Client: A glutamate on one of the target's helices sits among leucines, a methionine and a phenylalanine. How does a binder handle that charge on such a greasy surface? The target is a tetratricopeptide repeat protein from Pseudomonas viridiflava.

Target sequence: AQWFSKAAEQGHAKAQRQLAILYYKGNGVGANDQQAFIWASKAGAQGDAEALTLLGTLNFRGKGTPANPQNAVKLLTQAANAGDGLAFEMLGAANLHGTGIPKDVPTALRWYT

Starting nanobody: DVQLVESGGGVVQPGGSLRLSCVASGYTSGIQLIGWYRQAPGKEREKVAHIYKEGVTLYADSAKGRFTISRDESKNTVYLQMNSLRPEDTAAYYCRANDFDRFSEYWGQGTLVTVSS

Structure prediction before any mutation:
Amino acid sequence: AQWFSKAAEQGHAKAQRQLAILYYKGNGVGANDQQAFIWASKAGAQGDAEALTLLGTLNFRGKGTPANPQNAVKLLTQAANAGDGLAFEMLGAANLHGTGIPKDVPTALRWYT
Amino acid sequence: DVQLVESGGGVVQPGGSLRLSCVASGYTSGIQLIGWYRQAPGKEREKVAHIYKEGVTLYADSAKGRFTISRDESKNTVYLQMNSLRPEDTAAYYCRANDFDRFSEYWGQGTLVTVSS
């Protein structure tokens, strides 16, 4: 955690993403949704795919930011375009449920191909 | 946390069948997606089949028409029925589960499938 904090403060996207995940899960630090949001936002602004996926998760649940399912889908789409496989899986779920995007089972199926 | 234990692997002849099982234990109520991956020697791990909590199933092209994924909620078990097995299906088969809300993925230790004369 301490090493991630130093690298994250220096602007390294991978370190910022890892720090965000640590705060989200509470691994080695106390769980803190606001800190998870801050660091995921910084890494996501640099295009880190996994950070964008975490941001989408935070926006879906209103953790560290007011809940915004439409924004969550937008962030997950960015993450998927950046190559994060989890974002594809979560977009599929969003289409199956109609959460933040219209329900569309054929589109949900296409996310997995 | 979640623990996944695969079973059902073995040696079969081409054209044979196997049923793999993945038993989940621990905090399983948060799992939204569970699926099977495989890794042949010297190759990258690849998707085989997935099932959402809602029951929607997805298959890789290599699995379509031959493999069926299913779930028994009462036993916290996901099955992969593999029919018409070919030598190229030889691989270690891994179960993977995701809890999207907890941003967590879990993997089993794998079960070996060998398709050989």

Consultant: That glutamate is E89, numbering each chain sequentially rather than by an antibody scheme. The starting binder meets it with a salt bridge from R96 and hydrogen bonds from N98 and Y52. Every structure and outcome here is a computed prediction, with no laboratory measurement behind it.

Client: Take the binder replacements K53R and L58V, in CDR2. K53 has no steady contact, while L58 rests on target L109 and Y112. Is this design an improvement?

Consultant: Yes, a predicted improvement, and both carry forward. R53 makes no steady contact either, V58 keeps only Y112, and binder N98 loses its hydrogen bond to target E89. The contacts don't explain the gain, and neither replacement can take the credit alone.

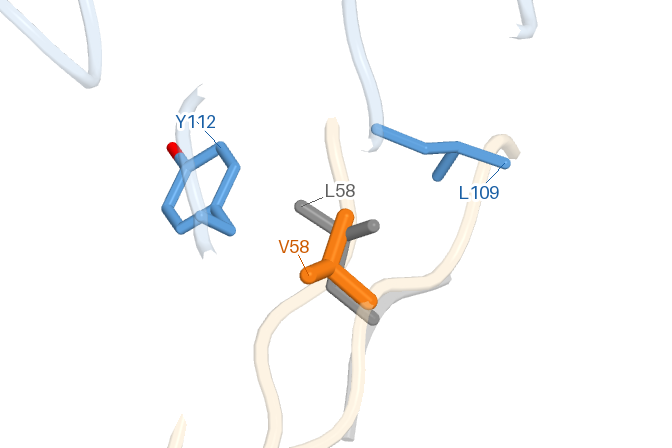
Binder L58V beside target L109 and Y112, with the old side chain gray, the new one orange and target residues blue. The close-ups each come from a single predicted structure, whose polar contacts are dashed; only those that persist from model to model count as bonds in the text.

Client: Binder Y52, in CDR2, hydrogen-bonds to target Y112 and the E89 backbone, and lies against G92, A93, L96 and Y112. What does Y52R do to engagement?

Consultant: Probably far weaker engagement. No reliable binding arrangement emerges. A flexible, charged arginine is presumably a poor substitute for a flat ring on this largely nonpolar patch.

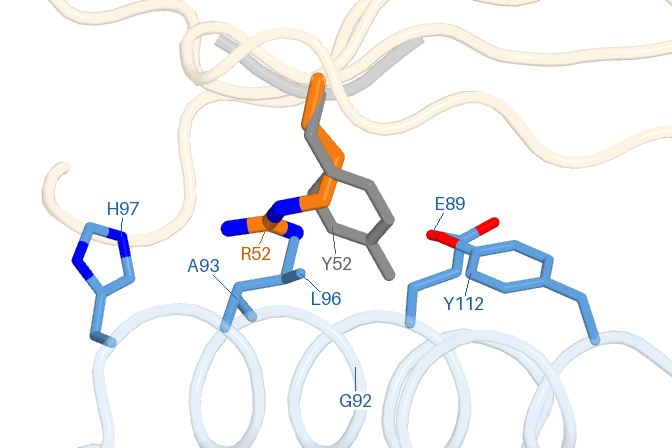
Y52R laid onto the earlier design's pose, near target E89, G92, A93, L96, H97 and Y112.

Client: Binder E54, in CDR2, touches and hydrogen-bonds to target H97, while R102, in CDR3, only grazes target Y24 and K25. Any benefit from E54R with R102Q?

Consultant: None. The pair is a large predicted liability, leaving no trustworthy pose. I suspect E54R, since arginine cannot accept a hydrogen bond as glutamate does, but it isn't tried alone.

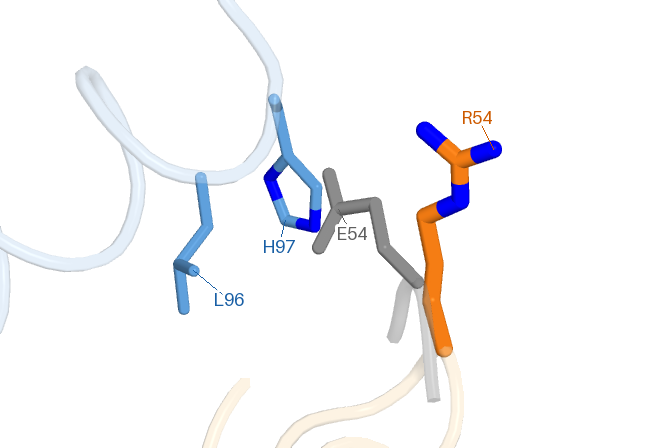
E54R beside target L96 and H97.

Client: Binder V58 leans on target Y112. I'm tempted to drop V58S from the panel. Would I miss a better binder?

Consultant: No, drop it; predicted binding declines. S58 has no steady contact, although binder H50 now reaches target E89. Serine is probably too small and polar to cover the tyrosine ring.

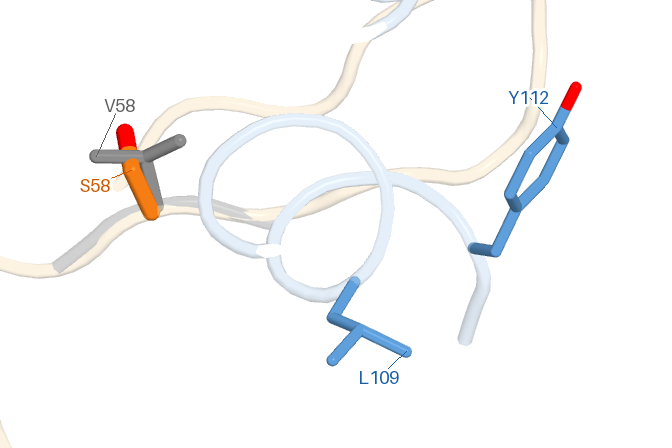
V58S near target L109 and Y112.

Client: Binder T57, in CDR2, just brushes target L109. Does T57G improve on the best design so far?

Consultant: Yes, it is predicted to, and it carries forward. G57 still only brushes L109, while binder Y52 stops packing on target Y112, and binder D101 on target R61. That doesn't explain a gain; perhaps glycine lets the backbone settle more comfortably.

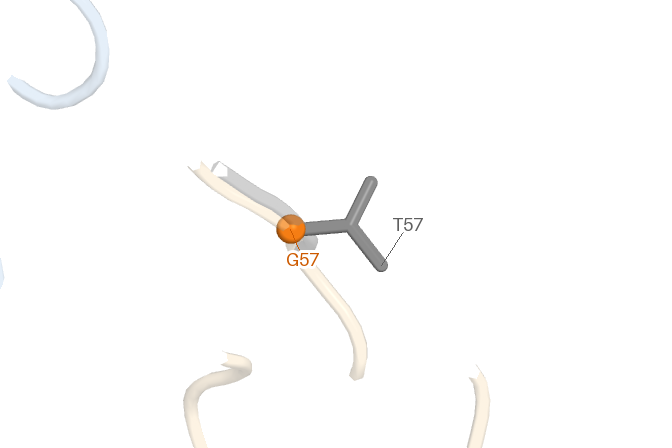
T57G, with no target residue close enough to draw.

Client: Binder Y52 holds the target's E89 backbone, G92, A93 and L96. Binder F100, in CDR3, covers target L86, E89, M90 and A93. What follows from Y52H with F100Y?

Consultant: Probably much weaker engagement, with no dependable pose. Both replacements make rings more polar on mostly nonpolar surfaces, so either could be responsible.

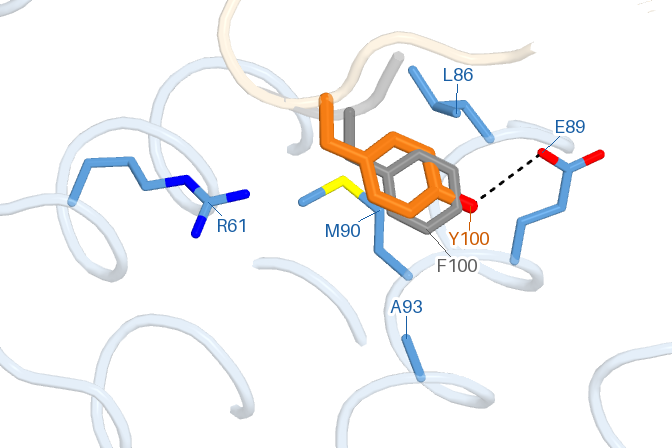
F100Y among target R61, L86, E89, M90 and A93.

Client: Binder N98, in CDR3, now hardly touches target L86. Any gain from N98V?

Consultant: No predicted benefit or harm, so N98 stays. V98 skims target L86 and E89, while binder D101 gains packing on target R61, and binder F103 on target E50. Position 98 seems too lightly engaged for this exchange to matter.

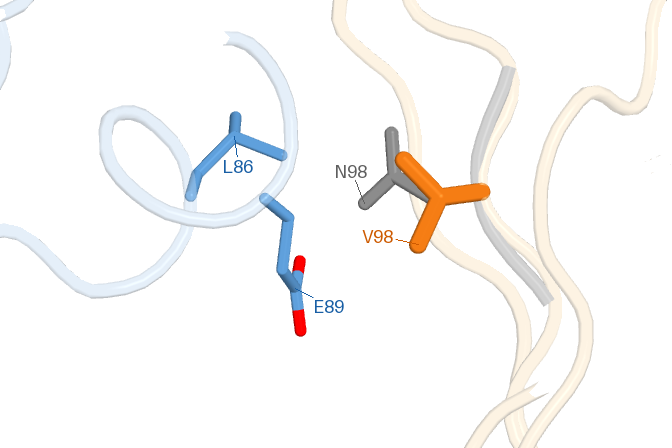
N98V near target L86 and E89.

Client: Binder L33, in CDR1, sits against target E89, and V58 now against target L109 and Y112. Would skipping L33Y with V58T cost me a better binder?

Consultant: No, skip it; predicted binding falls sharply. Y33 still meets E89, and T58 keeps only Y112. Binder N98 gains target L86 and a hydrogen bond to E89, but binder F103 loses target M90. Bulk at 33 or polarity at 58 may be to blame; the latter would fit V58S.

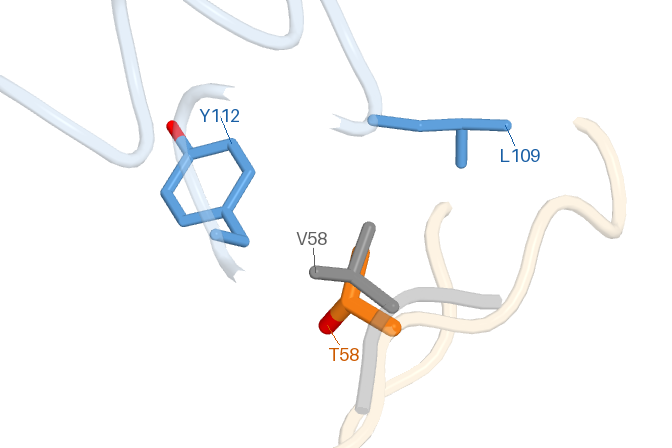
V58T near target L109 and Y112.

Client: With binder N98 grazing target L86, and F100 covering target L86, E89, M90 and A93, is N98Y plus F100H an improvement?

Consultant: No, a large predicted step backward. Y98 packs against L86, and H100 keeps L86 and M90 and hydrogen-bonds to E89. Binder K47 and H50 add hydrogen bonds to target Y112. However, binder Y52 loses its bond to the E89 backbone, and binder F103 loses L86 and M90. The new polar contacts apparently cannot repay those losses.

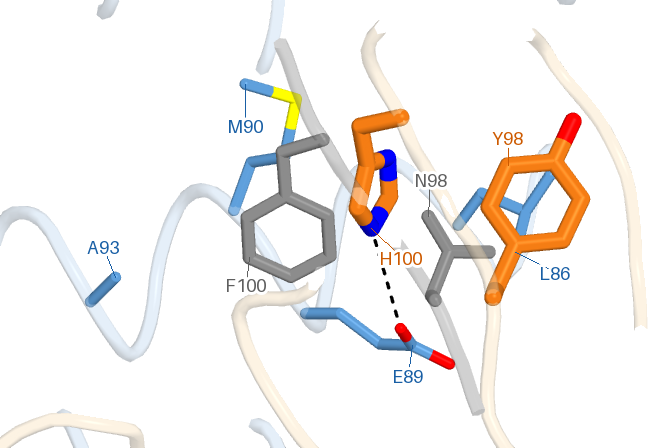
F100H and N98Y beside target L86, E89, M90 and A93.

Client: What is the consequence of Y52H alone, replacing the binder ring that contacts the target's E89 backbone, G92, A93 and L96?

Consultant: Probably far weaker engagement, with no credible pose. This replacement could therefore account for the earlier result with F100Y. Histidine is shorter and more polar, and likely cannot both cover the patch and reach the backbone.

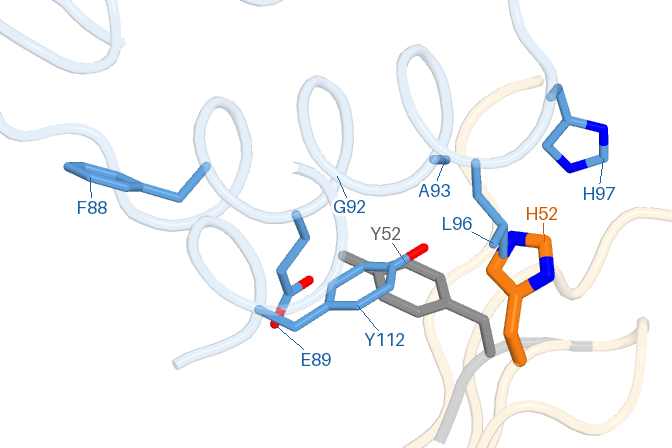
Y52H among target F88, E89, G92, A93, L96, H97 and Y112.

Client: In CDR3, binder D101 forms a salt bridge with target R61, and its backbone bonds to target Y24. Binder F103 nestles among target I21, Y24, T53, L54, L86 and M90, its backbone bonding to K25. Any benefit from D101T with F103Y?

Consultant: None; the predicted penalty is large, and the pose shifts. Both backbone bonds survive, but T101 merely touches R61. Y103 loses M90 and gains a hydrogen bond to the target's E50 backbone. The missing salt bridge, the hydroxyl in a greasy pocket, or both may be responsible.

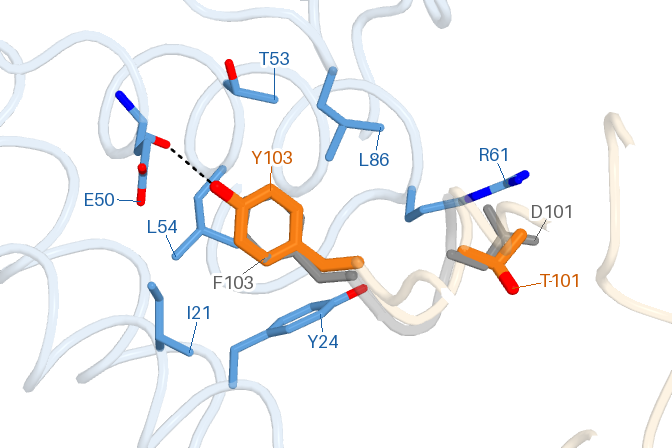
F103Y and D101T with target I21, Y24, E50, T53, L54, R61 and L86.

Client: Binder Q32, in CDR1, has no steady contact, and G57 brushes target L109. If I discard Q32D with G57T, do I lose a better binder?

Consultant: No, predicted binding declines. D32 makes no steady contact, T57 brushes L109, and binder Y52 regains target Y112. Contacts don't explain the decline, which agrees with the earlier preference for glycine, though Q32D may contribute.

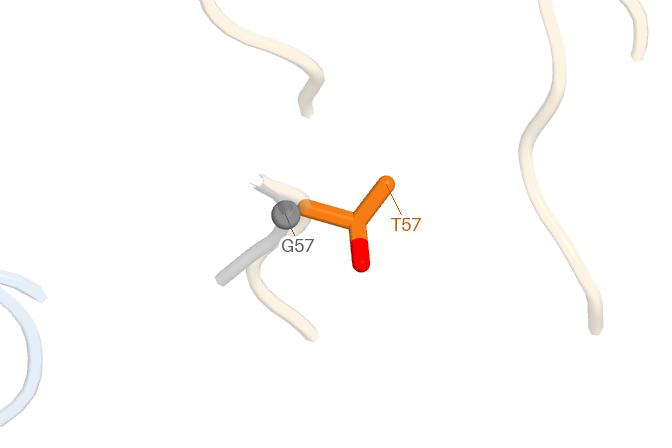
G57T, with no target residue within drawing range.

Client: Binder R96, in CDR3, forms a salt bridge with target E89, and F100 covers target L86, E89, M90 and A93. Does R96N with F100W beat the best design so far?

Consultant: No, it is predicted to be far worse, without a convincing pose. Asparagine removes a countercharge for E89, and tryptophan may crowd the helix. Their effects cannot be separated.

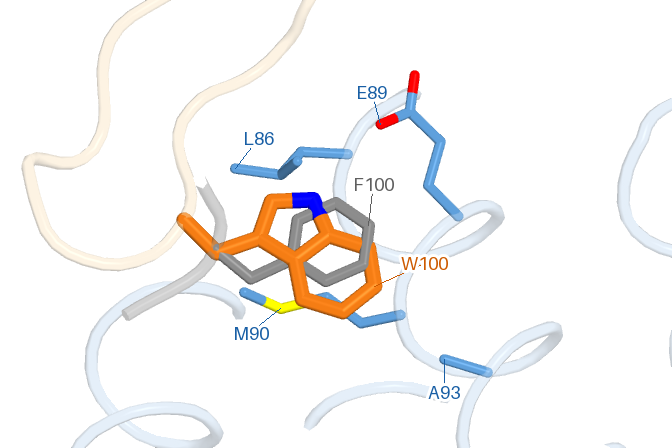
F100W against target L86, E89, M90 and A93.

Client: Neither S29 nor Q32, in the binder's CDR1, touches the target steadily. What do you expect from S29A with Q32S?

Consultant: Probably stronger engagement, and both carry forward. Neither new residue makes steady contact, but binder framework residue A60 now meets target W111. The effect may be indirect, through loop shape, and belongs to the pair.

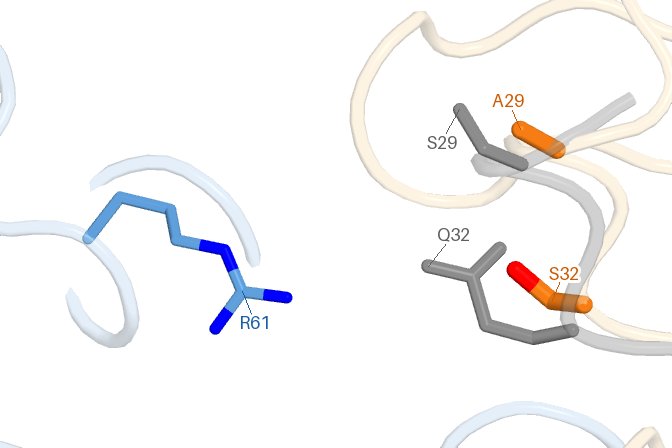
Q32S and S29A, with target R61.

Client: Binder V56, in CDR2, spans target L96 and L109. Any advantage in V56I?

Consultant: None, it's a predicted liability. I56 keeps L96 but loses L109, while binder F100 regains target A93, a contact the best design so far has shed. Valine seems to fit between the leucines better than the longer isoleucine.

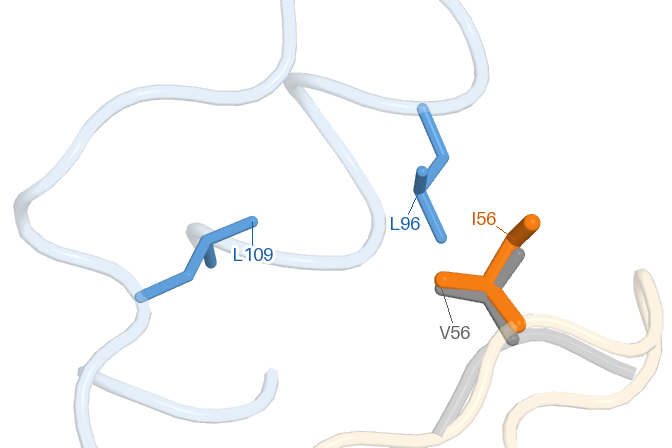
V56I beside target L96 and L109.

Client: In CDR3, binder R102 grazes target Y24 and K25, and S104 hydrogen-bonds to K25. Would leaving out R102S with S104R mean missing a better binder?

Consultant: No, leave it out; predicted binding drops. S102 remains marginal, and R104 lies against K25 without the hydrogen bond. Binder F100 gains target A93, and binder V56 loses target L109. Repulsion between R104 and K25 is a plausible cause, though R102S may share the blame.

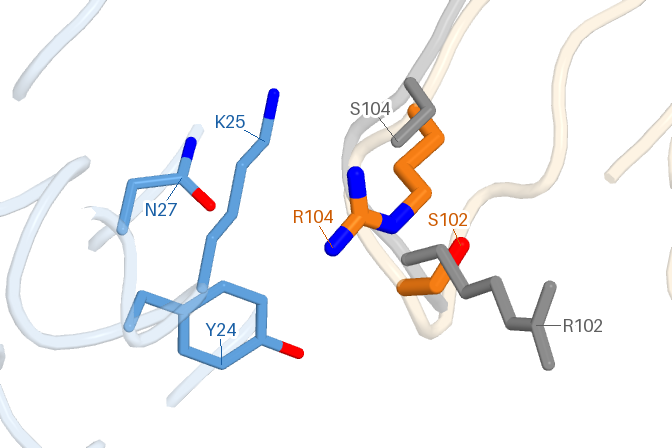
S104R and R102S near target Y24, K25 and N27.

Client: Binder F103 fills the pocket of target I21, Y24, T53, L54, L86 and M90. Is F103L an improvement?

Consultant: No, a predicted step backward. L103 keeps the backbone bond to target K25 but packs only on Y24 and L54. Elsewhere, binder H50 and V58 gain target Y112, K47 and V58 lose target W111, and V56 loses target L109. Leucine probably underfills the pocket.

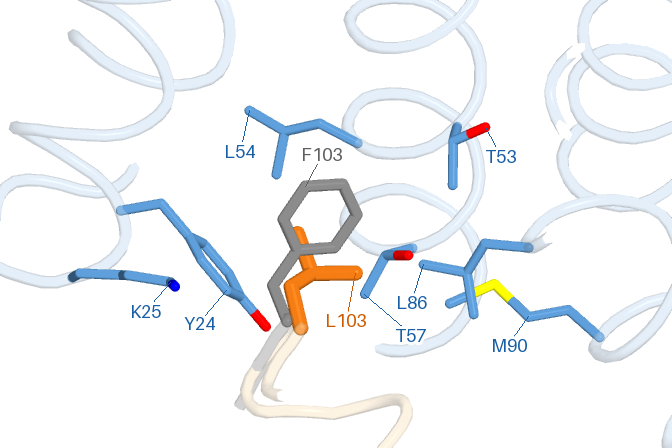
F103L among target Y24, K25, T53, L54, T57, L86 and M90.

Client: Binder L33 rests against target E89. What would L33K do to engagement?

Consultant: Probably weaken it greatly; no reliable pose appears. Opposite charges look inviting, but binder K47 and R96 already pair with E89. Another positive charge may be unwelcome there, and leucine's compact packing is likely lost.

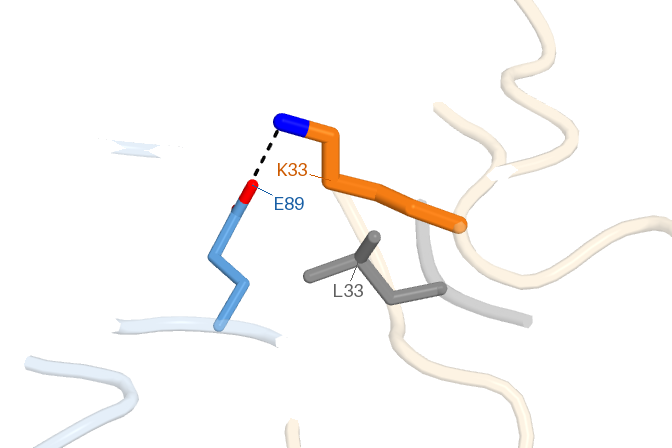
L33K beside target E89.

Client: Binder Y59, in CDR2, barely reaches target W111, and F100 covers target L86, E89 and M90. Any benefit from Y59G with F100D?

Consultant: None. The predicted harm is large, with no believable pose. Aspartate would put negative charge near E89 and strip away nonpolar cover, while glycine could loosen the binder's strand. Neither is isolated.

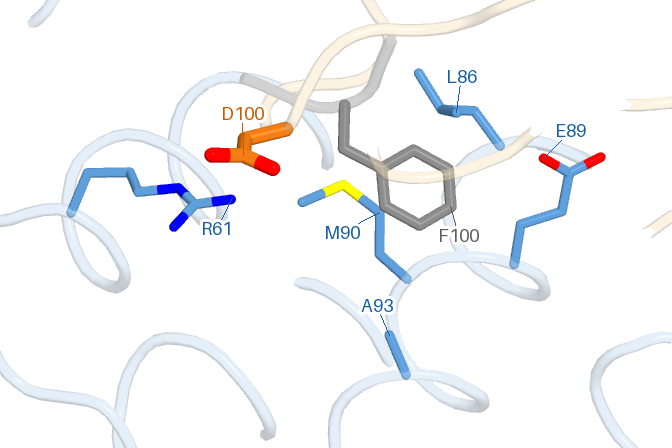
F100D near target R61, L86, E89, M90 and A93.

Client: Which design is best overall?

Consultant: The one carrying S29A, Q32S, K53R, T57G and L58V. It is predicted to be far better than the start, with moderate confidence in its interface.

Final sequence: DVQLVESGGGVVQPGGSLRLSCVASGYTAGISLIGWYRQAPGKEREKVAHIYREGVGVYADSAKGRFTISRDESKNTVYLQMNSLRPEDTAAYYCRANDFDRFSEYWGQGTLVTVSS

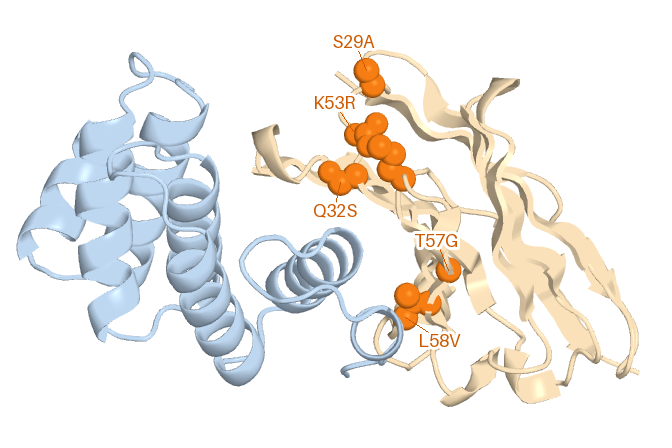
The whole final complex, with the target pale blue, the binder pale orange and side chains that differ from the start as orange spheres.

Client: So what does this target want from a binder?

Consultant: The predictions favor aromatic packing supported by well-placed charges. Binder Y52 covers target G92, A93 and L96 and bonds to the E89 backbone, while binder F103 fills the pocket around target Y24 and L54. Binder F100 covers target L86 and M90; every design replacing it fares far worse, though always with a second replacement.

Target E89 takes salt bridges from binder K47 and R96, with L33 alongside. Binder E54, D101 and S104 supply polar partners for target H97, R61 and K25 respectively, though none is replaced alone. Compact valines at binder 56 and 58 suit the target's L96, L109 and W111 surface. The gains come mostly with changes at binder positions that scarcely touch the target, including glycine at 57.

The predictions argue against arginine or histidine at binder 52, lysine at 33, isoleucine at 56, serine at 58 and leucine at 103, and more tentatively against positive charge facing target K25 or negative charge beside target E89.